Q: What is the target?

A: It is precorrin-2 dehydrogenase from Cetobacterium, possibly just one domain of it, and the binder is a 71-residue minibinder. All structures and binding changes here come from computation, and none has been checked by measurement.

Target sequence: MESKKSFFPLFIDLTNKSCLVVGGGNIAARKIKSLVDYGARVIVIAPFILPEILELDVEIEKRDFKAGDIKDKFLVVAATNDEKLNEMIVDLCEDNNILVNNITSKVYMSARFTAHIDSDDYQIAISAKGNPRESVKLKKELIEYLKNRKD

Starting binder: GFDHDPEDIAEMLDQNPSEAADNFREALKDPEDRESAKALLEKVLEADDKMFDAGQKQVVQDVLDEYEASQ

This is the structural model for those sequences.
């Protein structure tokens, strides 16, 4: 029986917070862009990094992750395709009270990304408690509802 | 039906690949969603690598392989 974990809902001010993303693929790129858009100081570490990441306002280190890389980070995103590496990153962050996201686990992380709507009037975060299909569906329905509301 | 477009699949994978995989597995088990889910997931595998990278495609491939093995 799968466990459904509830994450405590917060809106966090990332302005000038040091954030590390380990990974250089499409999932990493989308998370990096979101962090940059919200004012984070992003460092990206991966042996291979997609060109679109190079266009973002980030620090780049084209190499393998090392344990010391988490030092002084506010948030770490384990975004590699190596599940065991991602779990090791989580363990390191947990031992040092650093917020950590993990793209290869459902619950082995201390922070998760949500679907969200960010407009002039609203900031809405959506969690369907482990059901991305429902969160995407609800997001689309809410967008349409809010659009019609403003007539 | 599994009434989604490729952008929805990308967003689901962006939120959490493991949870998205479970959504795909559930859709493949549901007689009303099965055909459209399989078709869309196969379309993801054939899509440009800029839209879905190798890791995202591997998540989808693993789900389809599990489904085919169970038939």
């Amino acid at each position: 029986m799968e466990s459904k974990k509830s994450f405590f809902p917060l809106f966090i001010d990332l302005t000038n917070k040091s954030c590390l993303v380990v990974g250089g693929g499409n999932i990493a790129a989308r998370k990096i862009k979101s962090l940059v858009d919200y004012g984070a100081r992003v460092i990206v570490i991966a042996p291979f990094i997609l060109p679109e990441i190079l266009e973002l306002d980030v620090e780049i280190e084209k190499r393998d992750f090392k344990a010391g890389d988490i030092k002084d980070k506010f948030l770490v995103v384990a975004a590699t395709n190596d599940e065991k590496l991602n779990e090791m990153i989580v363990d390191l962050c947990e031992d040092n009270n650093i917020l950590v996201n993990n793209i290869t686990s459902k619950v082995y992380m201390s922070a998760r990304f949500t679907a969200h709507i960010d407009s002039d009037d609203y900031q809405i975060a959506i969690s369907a408690k482990g059901n991305p299909r429902e969160s995407v569906k609800l997001k689309k329905e809410l967008i349409e509802y809010l659009k019609n509301r403003k007539d | 039906g599994f009434d989604h477009d490729p952008e929805d699949i990308a967003e689901m994978l962006d939120q959490n690949p493991s949870e998205a995989a479970d959504n795909f597995r559930e859709a493949l088990k549901d007689p009303e969603d099965r055909e459209s889910a399989k078709a869309l997931l196969e379309k993801v595998l054939e899509a440009d690598d800029k839209m879905f990278d190798a890791g995202q495609k591997q998540v989808v491939q693993d789900v389809l392989d599990e489904y085919e093995a169970s038939q």

Q: Where is the site?

A: It spans the target's helix around Asn26 and Arg30, the stretch from Asn102 to Arg112, and the region from Gly130 to Lys140. It is rich in lysine and arginine.

Q: The first step makes D49L and K50R in a binder loop. What happens?

A: Predicted affinity stays about level. Old and new residues alike only graze the target's Asn26, so their chemistry probably matters little here. The starting design remains the parent, the best so far, on which each step builds.

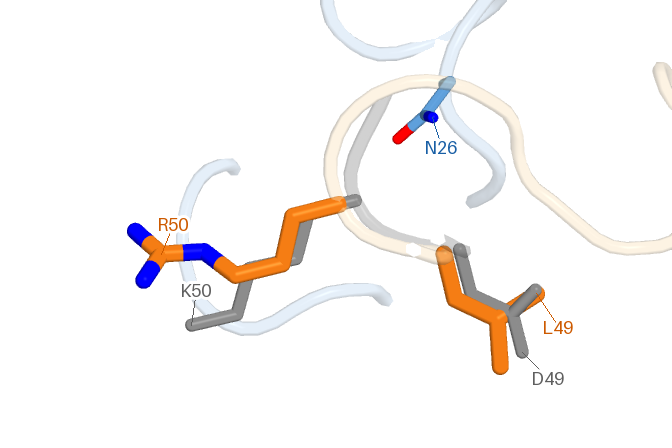
D49L and K50R by the target's Asn26, with old side chains gray, new ones orange and target residues blue. Here and below, any dashes link polar atoms that lie close in one sampled model; only those that persist from model to model count as bonds in the text.

Q: What about H4R in the opening loop, with D8E in helix 1?

A: The pair is predicted to bind more weakly and is dropped. The binder's His4 lies against the target's Arg133 and hydrogen-bonds to it, whereas arginine finds no lasting contact, perhaps through charge repulsion. Glu8 keeps the aspartate's salt bridge to the target's Lys140.

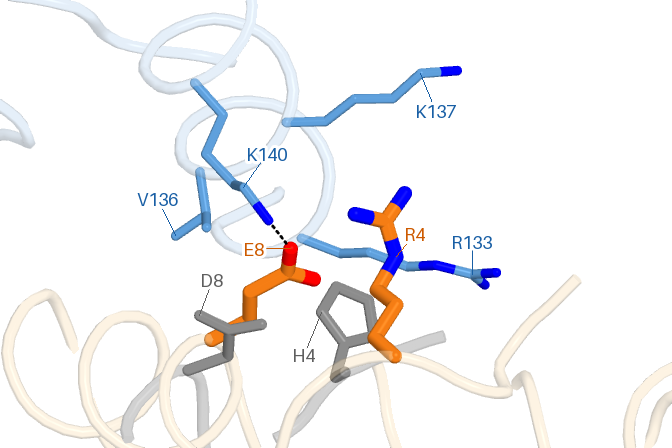
H4R and D8E with the target's Arg133, Val136, Lys137 and Lys140.

Q: And F2Y in that loop, with E19D in helix 2?

A: Predicted affinity falls, so the parent stays. Tyrosine, like phenylalanine, rests on the target's Arg133, and Asp19 forms salt bridges with the target's Lys106 and Arg112. But the binder's Asn23 loses its hydrogen bonds to the target's Asn131 and Arg133. The shorter acid may shift helix 2.

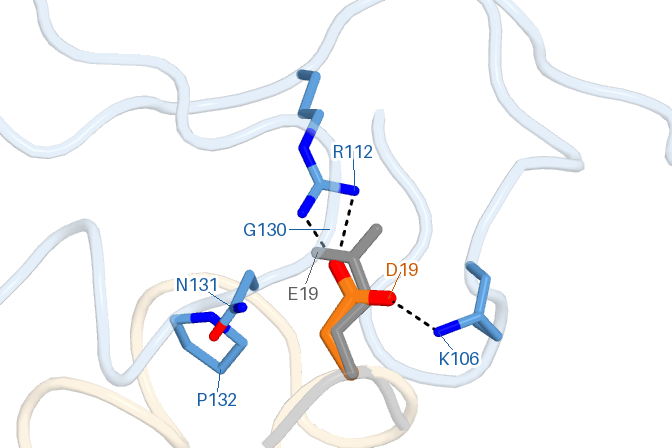
E19D with the target's Lys106, Arg112 and Gly130 through Pro132.

Q: How do F52Y and D53E fare, in the loop before helix 4?

A: They are predicted to destabilize the complex and are not kept. Tyr52 loses the phenylalanine's faint touch on the target's Asn26. Glu53 reaches the target's Arg30 but gives up the aspartate's hydrogen bond to the Asn26 backbone, which may need the shorter side chain.

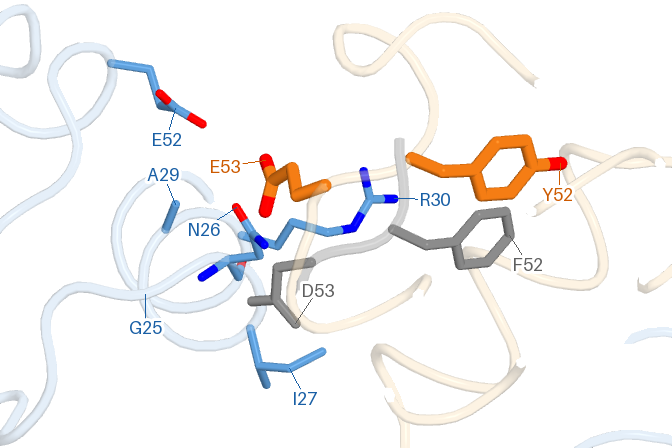
F52Y and D53E near the target's Asn26, Ile27 and Arg30.

Q: What comes of D14E in helix 1 and A20I in helix 2?

A: Predicted affinity falls sharply, and they are discarded. In the parent, Asp14 pairs with the target's Arg30, and Ala20 just brushes the target's Pro132. Extra bulk at either could disturb the fit, but the variant cannot be placed reliably, leaving the cause uncertain.

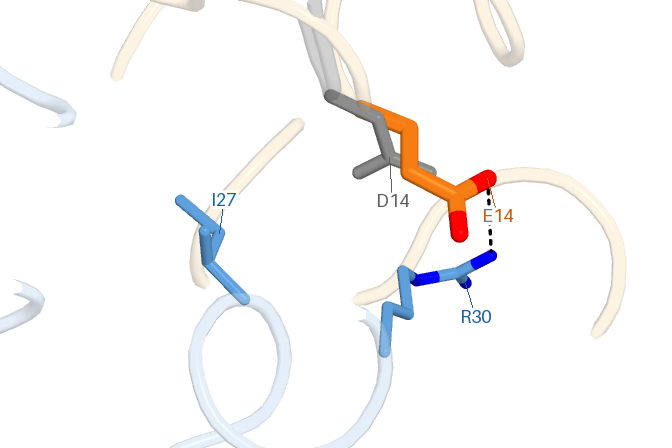
D14E beside the target's Ile27 and Arg30.

Q: Next are N23D in helix 2 and D53H.

A: This version is predicted to bind much more weakly and is dropped, with no trustworthy arrangement to inspect. The parent's Asn23 hydrogen-bonds to the target's Asn131 and Arg133 backbone, and aspartate lacks its ability to donate a hydrogen bond. Histidine also replaces the acid that holds the target's Asn26 backbone. Either could matter.

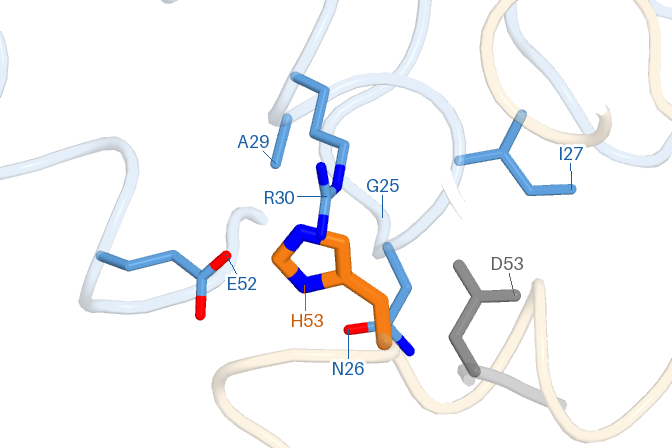
D53H near the target's Asn26, Ile27 and Arg30.

Q: What if the edits are N23Q and F52H?

A: Predicted affinity falls steeply, and the parent stands. Glutamine keeps the amide but may overshoot the target's Asn131, while the binder's Phe52 has little contact to lose. That is tentative, since the modelled placement is unreliable.

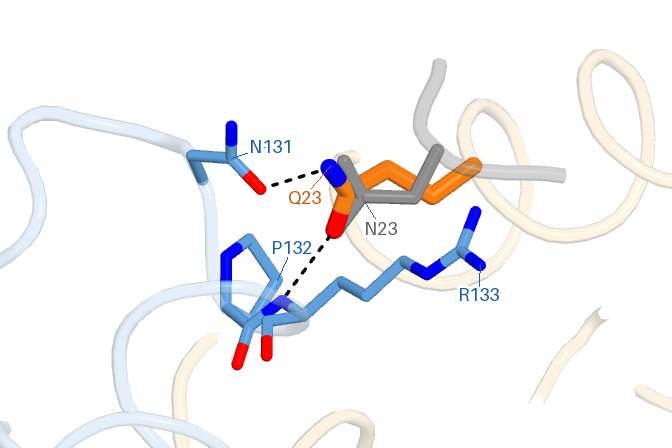
N23Q with the target's Asn131, Pro132 and Arg133.

Q: What do N16Q and P17L do, where a loop enters helix 2?

A: They are predicted to destabilize the complex greatly and are set aside. The parent's Asn16 hydrogen-bonds to the backbone of the target's Ser105, and Pro17 sits against the target's Ile103. Longer side chains may crowd this junction, though no dependable model shows how.

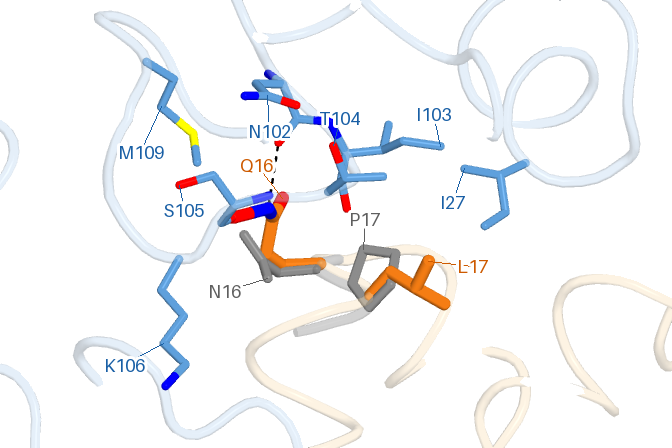
N16Q and P17L by the target's Asn102 through Lys106.

Q: And P17T, with Q56E in helix 4?

A: Predicted affinity rises, and this becomes the parent. Proline only leans on the target's Ile103, but threonine, which has a backbone NH and a hydroxyl, hydrogen-bonds to that residue's backbone. Glu56 keeps the glutamine's contact with the target's Ile27, adding a hydrogen bond to Asn26 and a salt bridge to Arg30. Both edits plausibly help.

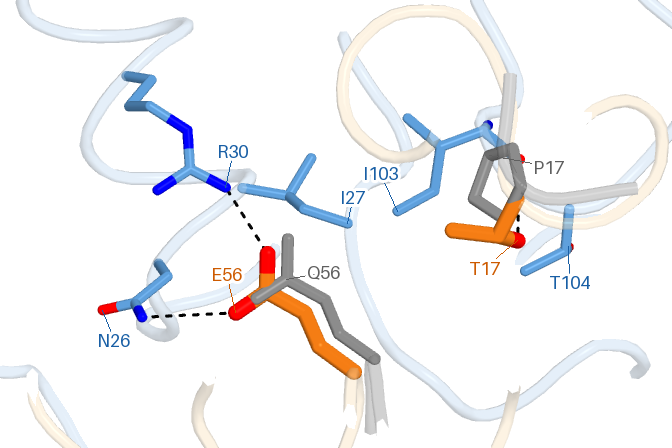
P17T and Q56E with the target's Asn26, Ile27, Arg30, Ile103 and Thr104.

Q: What follows from H4F, with S18T in helix 2?

A: The design is predicted to bind more tightly, and both edits carry forward into a new parent. Phe4 gives up the histidine's hydrogen bond but covers the target's Arg133, Val136 and Lys137, whose nonpolar portions suit a ring. Thr18 keeps the serine's contact with the target's Lys106 and adds a hydrogen bond to the Thr104 backbone. Their shares cannot be separated.

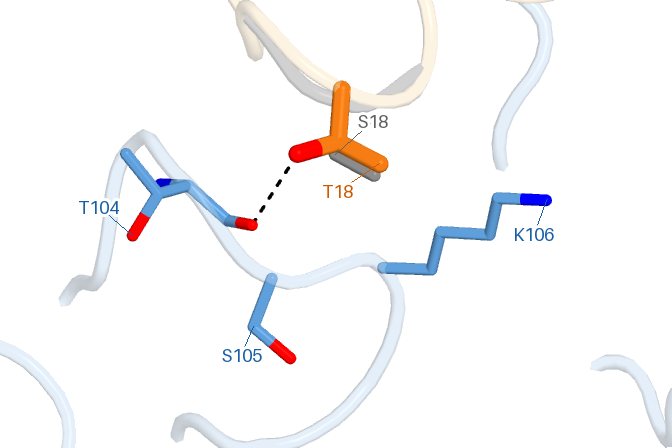
S18T with the target's Thr104, Ser105 and Lys106.

Q: How about N23T and A27W, both in helix 2?

A: Predicted affinity falls a long way, so neither is kept. Thr23 still touches the target's Arg133 but lacks the asparagine's hydrogen bonds, and Trp27, like alanine, hardly reaches it. The binder's Phe4 and Met12 also slip off the target's Val136, suggesting a wider disturbance.

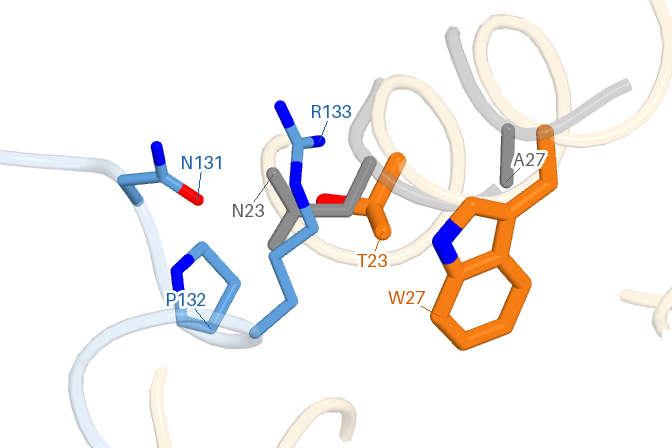
N23T and A27W by the target's Asn131, Pro132 and Arg133.

Q: What is the result of D53F and E56P?

A: They are predicted to destabilize the complex severely and are dropped. Nonpolar contact with the target's Asn26 and Ile27 persists, but the acids' hydrogen bonds to Asn26 and the Glu56 salt bridge to Arg30 vanish. Proline may also distort helix 4.

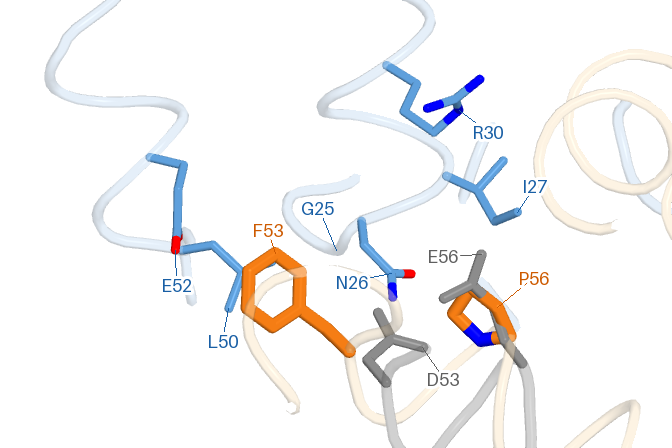
D53F and E56P near the target's Asn26, Ile27 and Arg30.

Q: And F4Y with A20S?

A: Predicted affinity is essentially unchanged, and the parent is retained. Tyr4 covers the same patch as phenylalanine and adds a hydrogen bond to the backbone of the target's Arg133, without evident benefit. Ser20, like alanine, only skims the target's Pro132.

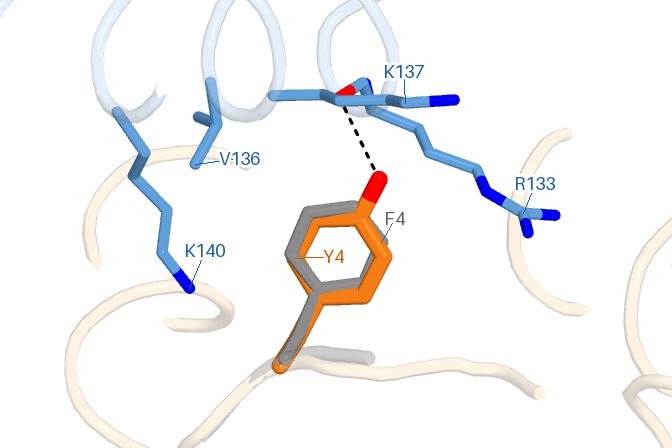
F4Y with the target's Arg133, Val136, Lys137 and Lys140.

Q: What does D8E do alongside N23V?

A: That combination is predicted to bind more weakly and is not adopted. Glu8 preserves the contacts with the target's Val136 and Lys140. Val23 nestles against the target's Pro132 and Arg133 but cannot make the asparagine's side-chain hydrogen bonding, the likelier cost.

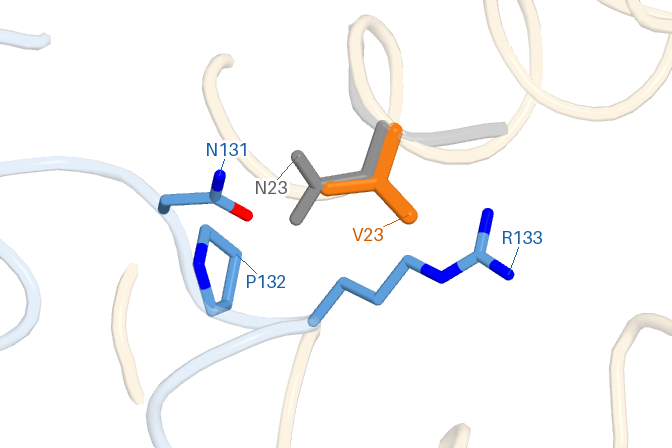
N23V beside the target's Asn131, Pro132 and Arg133.

Q: What happens with F4W and D8S?

A: Predicted affinity falls heavily, and the parent stays. Trp4 holds none of the phenylalanine's contacts steadily, perhaps being too large. Ser8 trades the salt bridge to the target's Lys140 for a hydrogen bond and leaves Val136, as does the binder's Met12.

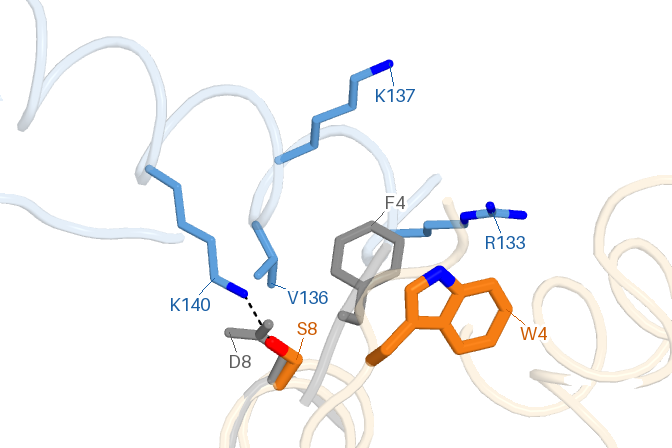
F4W and D8S with the target's Arg133, Val136, Lys137 and Lys140.

Q: And M12L in helix 1, with K50L?

A: The variant is predicted to bind far more weakly and is discarded. Leu12 meets the target's Pro132, Arg133 and Val136 just as methionine does, and Leu50 keeps the backbone hydrogen bond that this parent's Lys50 makes to the target's Asn26. These contacts do not explain the loss.

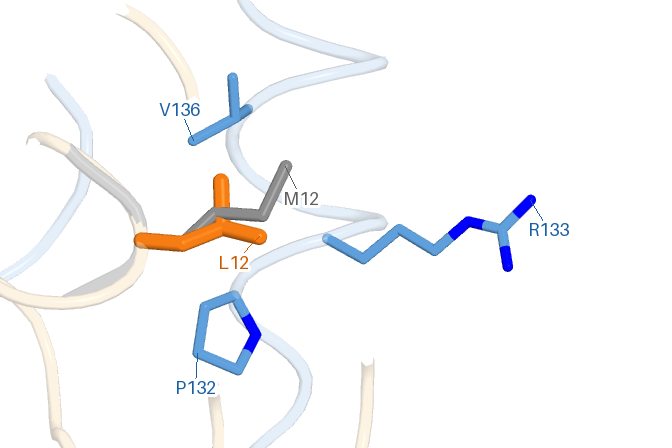
M12L with the target's Pro132, Arg133 and Val136.

Q: What about T18S and E56Q, which restore starting residues?

A: Predicted affinity falls, so Thr18 and Glu56 stay. Ser18 loses the hydrogen bond to the target's Thr104 backbone, and Gln56 loses the polar links to the target's Asn26 and Arg30. This suggests that at least one of the two earlier edits contributes.

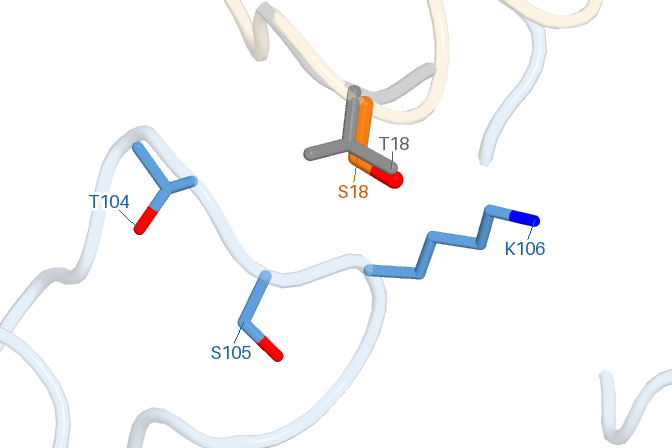
T18S by the target's Thr104, Ser105 and Lys106.

Q: How do N23H and D53S turn out?

A: They are predicted to destabilize the complex markedly and are dropped. Both new residues can hydrogen-bond, but may lack the shape to reach the target's Asn131 and Asn26 as the originals do. The binder's position is too uncertain to tell.

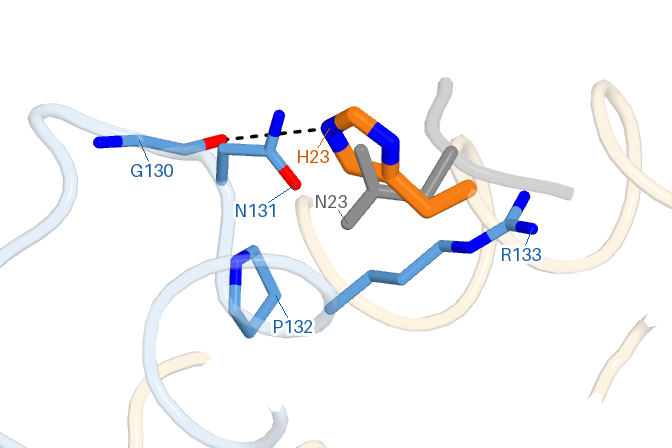
N23H with the target's Gly130 through Arg133.

Q: And F2D with K50N?

A: Predicted affinity falls substantially, and neither is kept. Despite its opposite charge, Asp2 makes no stable contact with the target's Arg133, on which the phenylalanine rests. Asn50 loses the backbone hydrogen bond to the target's Asn26. Either loss could contribute.

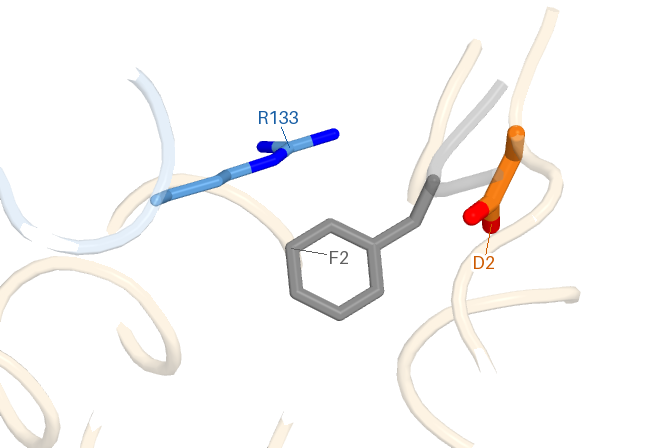
F2D beside the target's Arg133.

Q: Which design is best overall?

A: The one carrying H4F, P17T, S18T and Q56E. It is predicted to bind much more tightly than the start, with a confidently modelled interface.

Final binder: GFDFDPEDIAEMLDQNTTEAADNFREALKDPEDRESAKALLEKVLEADDKMFDAGEKQVVQDVLDEYEASQ

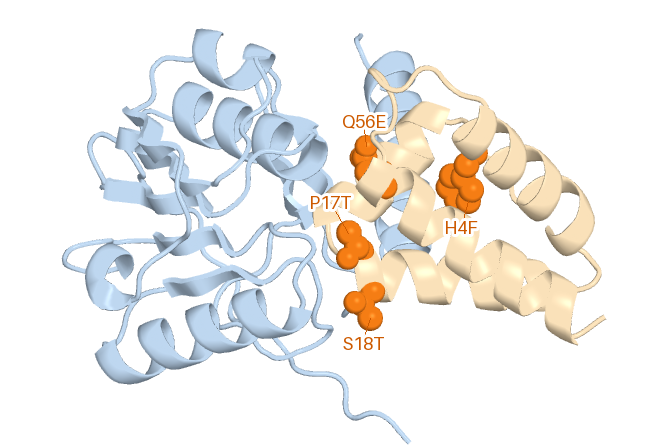
The final complex, with the target pale blue, the binder pale orange and side chains that differ from the start as orange spheres.

Q: What does this target want from a binder?

A: The predictions favor acids facing its positive charges: the binder's Asp8, Glu11, Asp14, Glu19, Asp22, Asp33 and Glu56. Around the target's Arg133 and Val136 they favor nonpolar cover from the binder's Phe2, Met12 and a phenylalanine or tyrosine at position 4. They also favor compact hydrogen-bonding residues: the binder's Asn16, Thr17 and Thr18 along the target's backbone from Asn102 to Ser105, Asn23 by the target's Asn131, and Asp53 by its Asn26.

Since edits come in pairs, individual blame is inferred. Still, the predictions argue against replacing the binder's Asn23 or Asp53, as every such variant fares worse, and against arginine or tryptophan at position 4, aspartate at 2 and proline at 56. Even conservative swaps call for caution, since length and shape appear to matter alongside charge.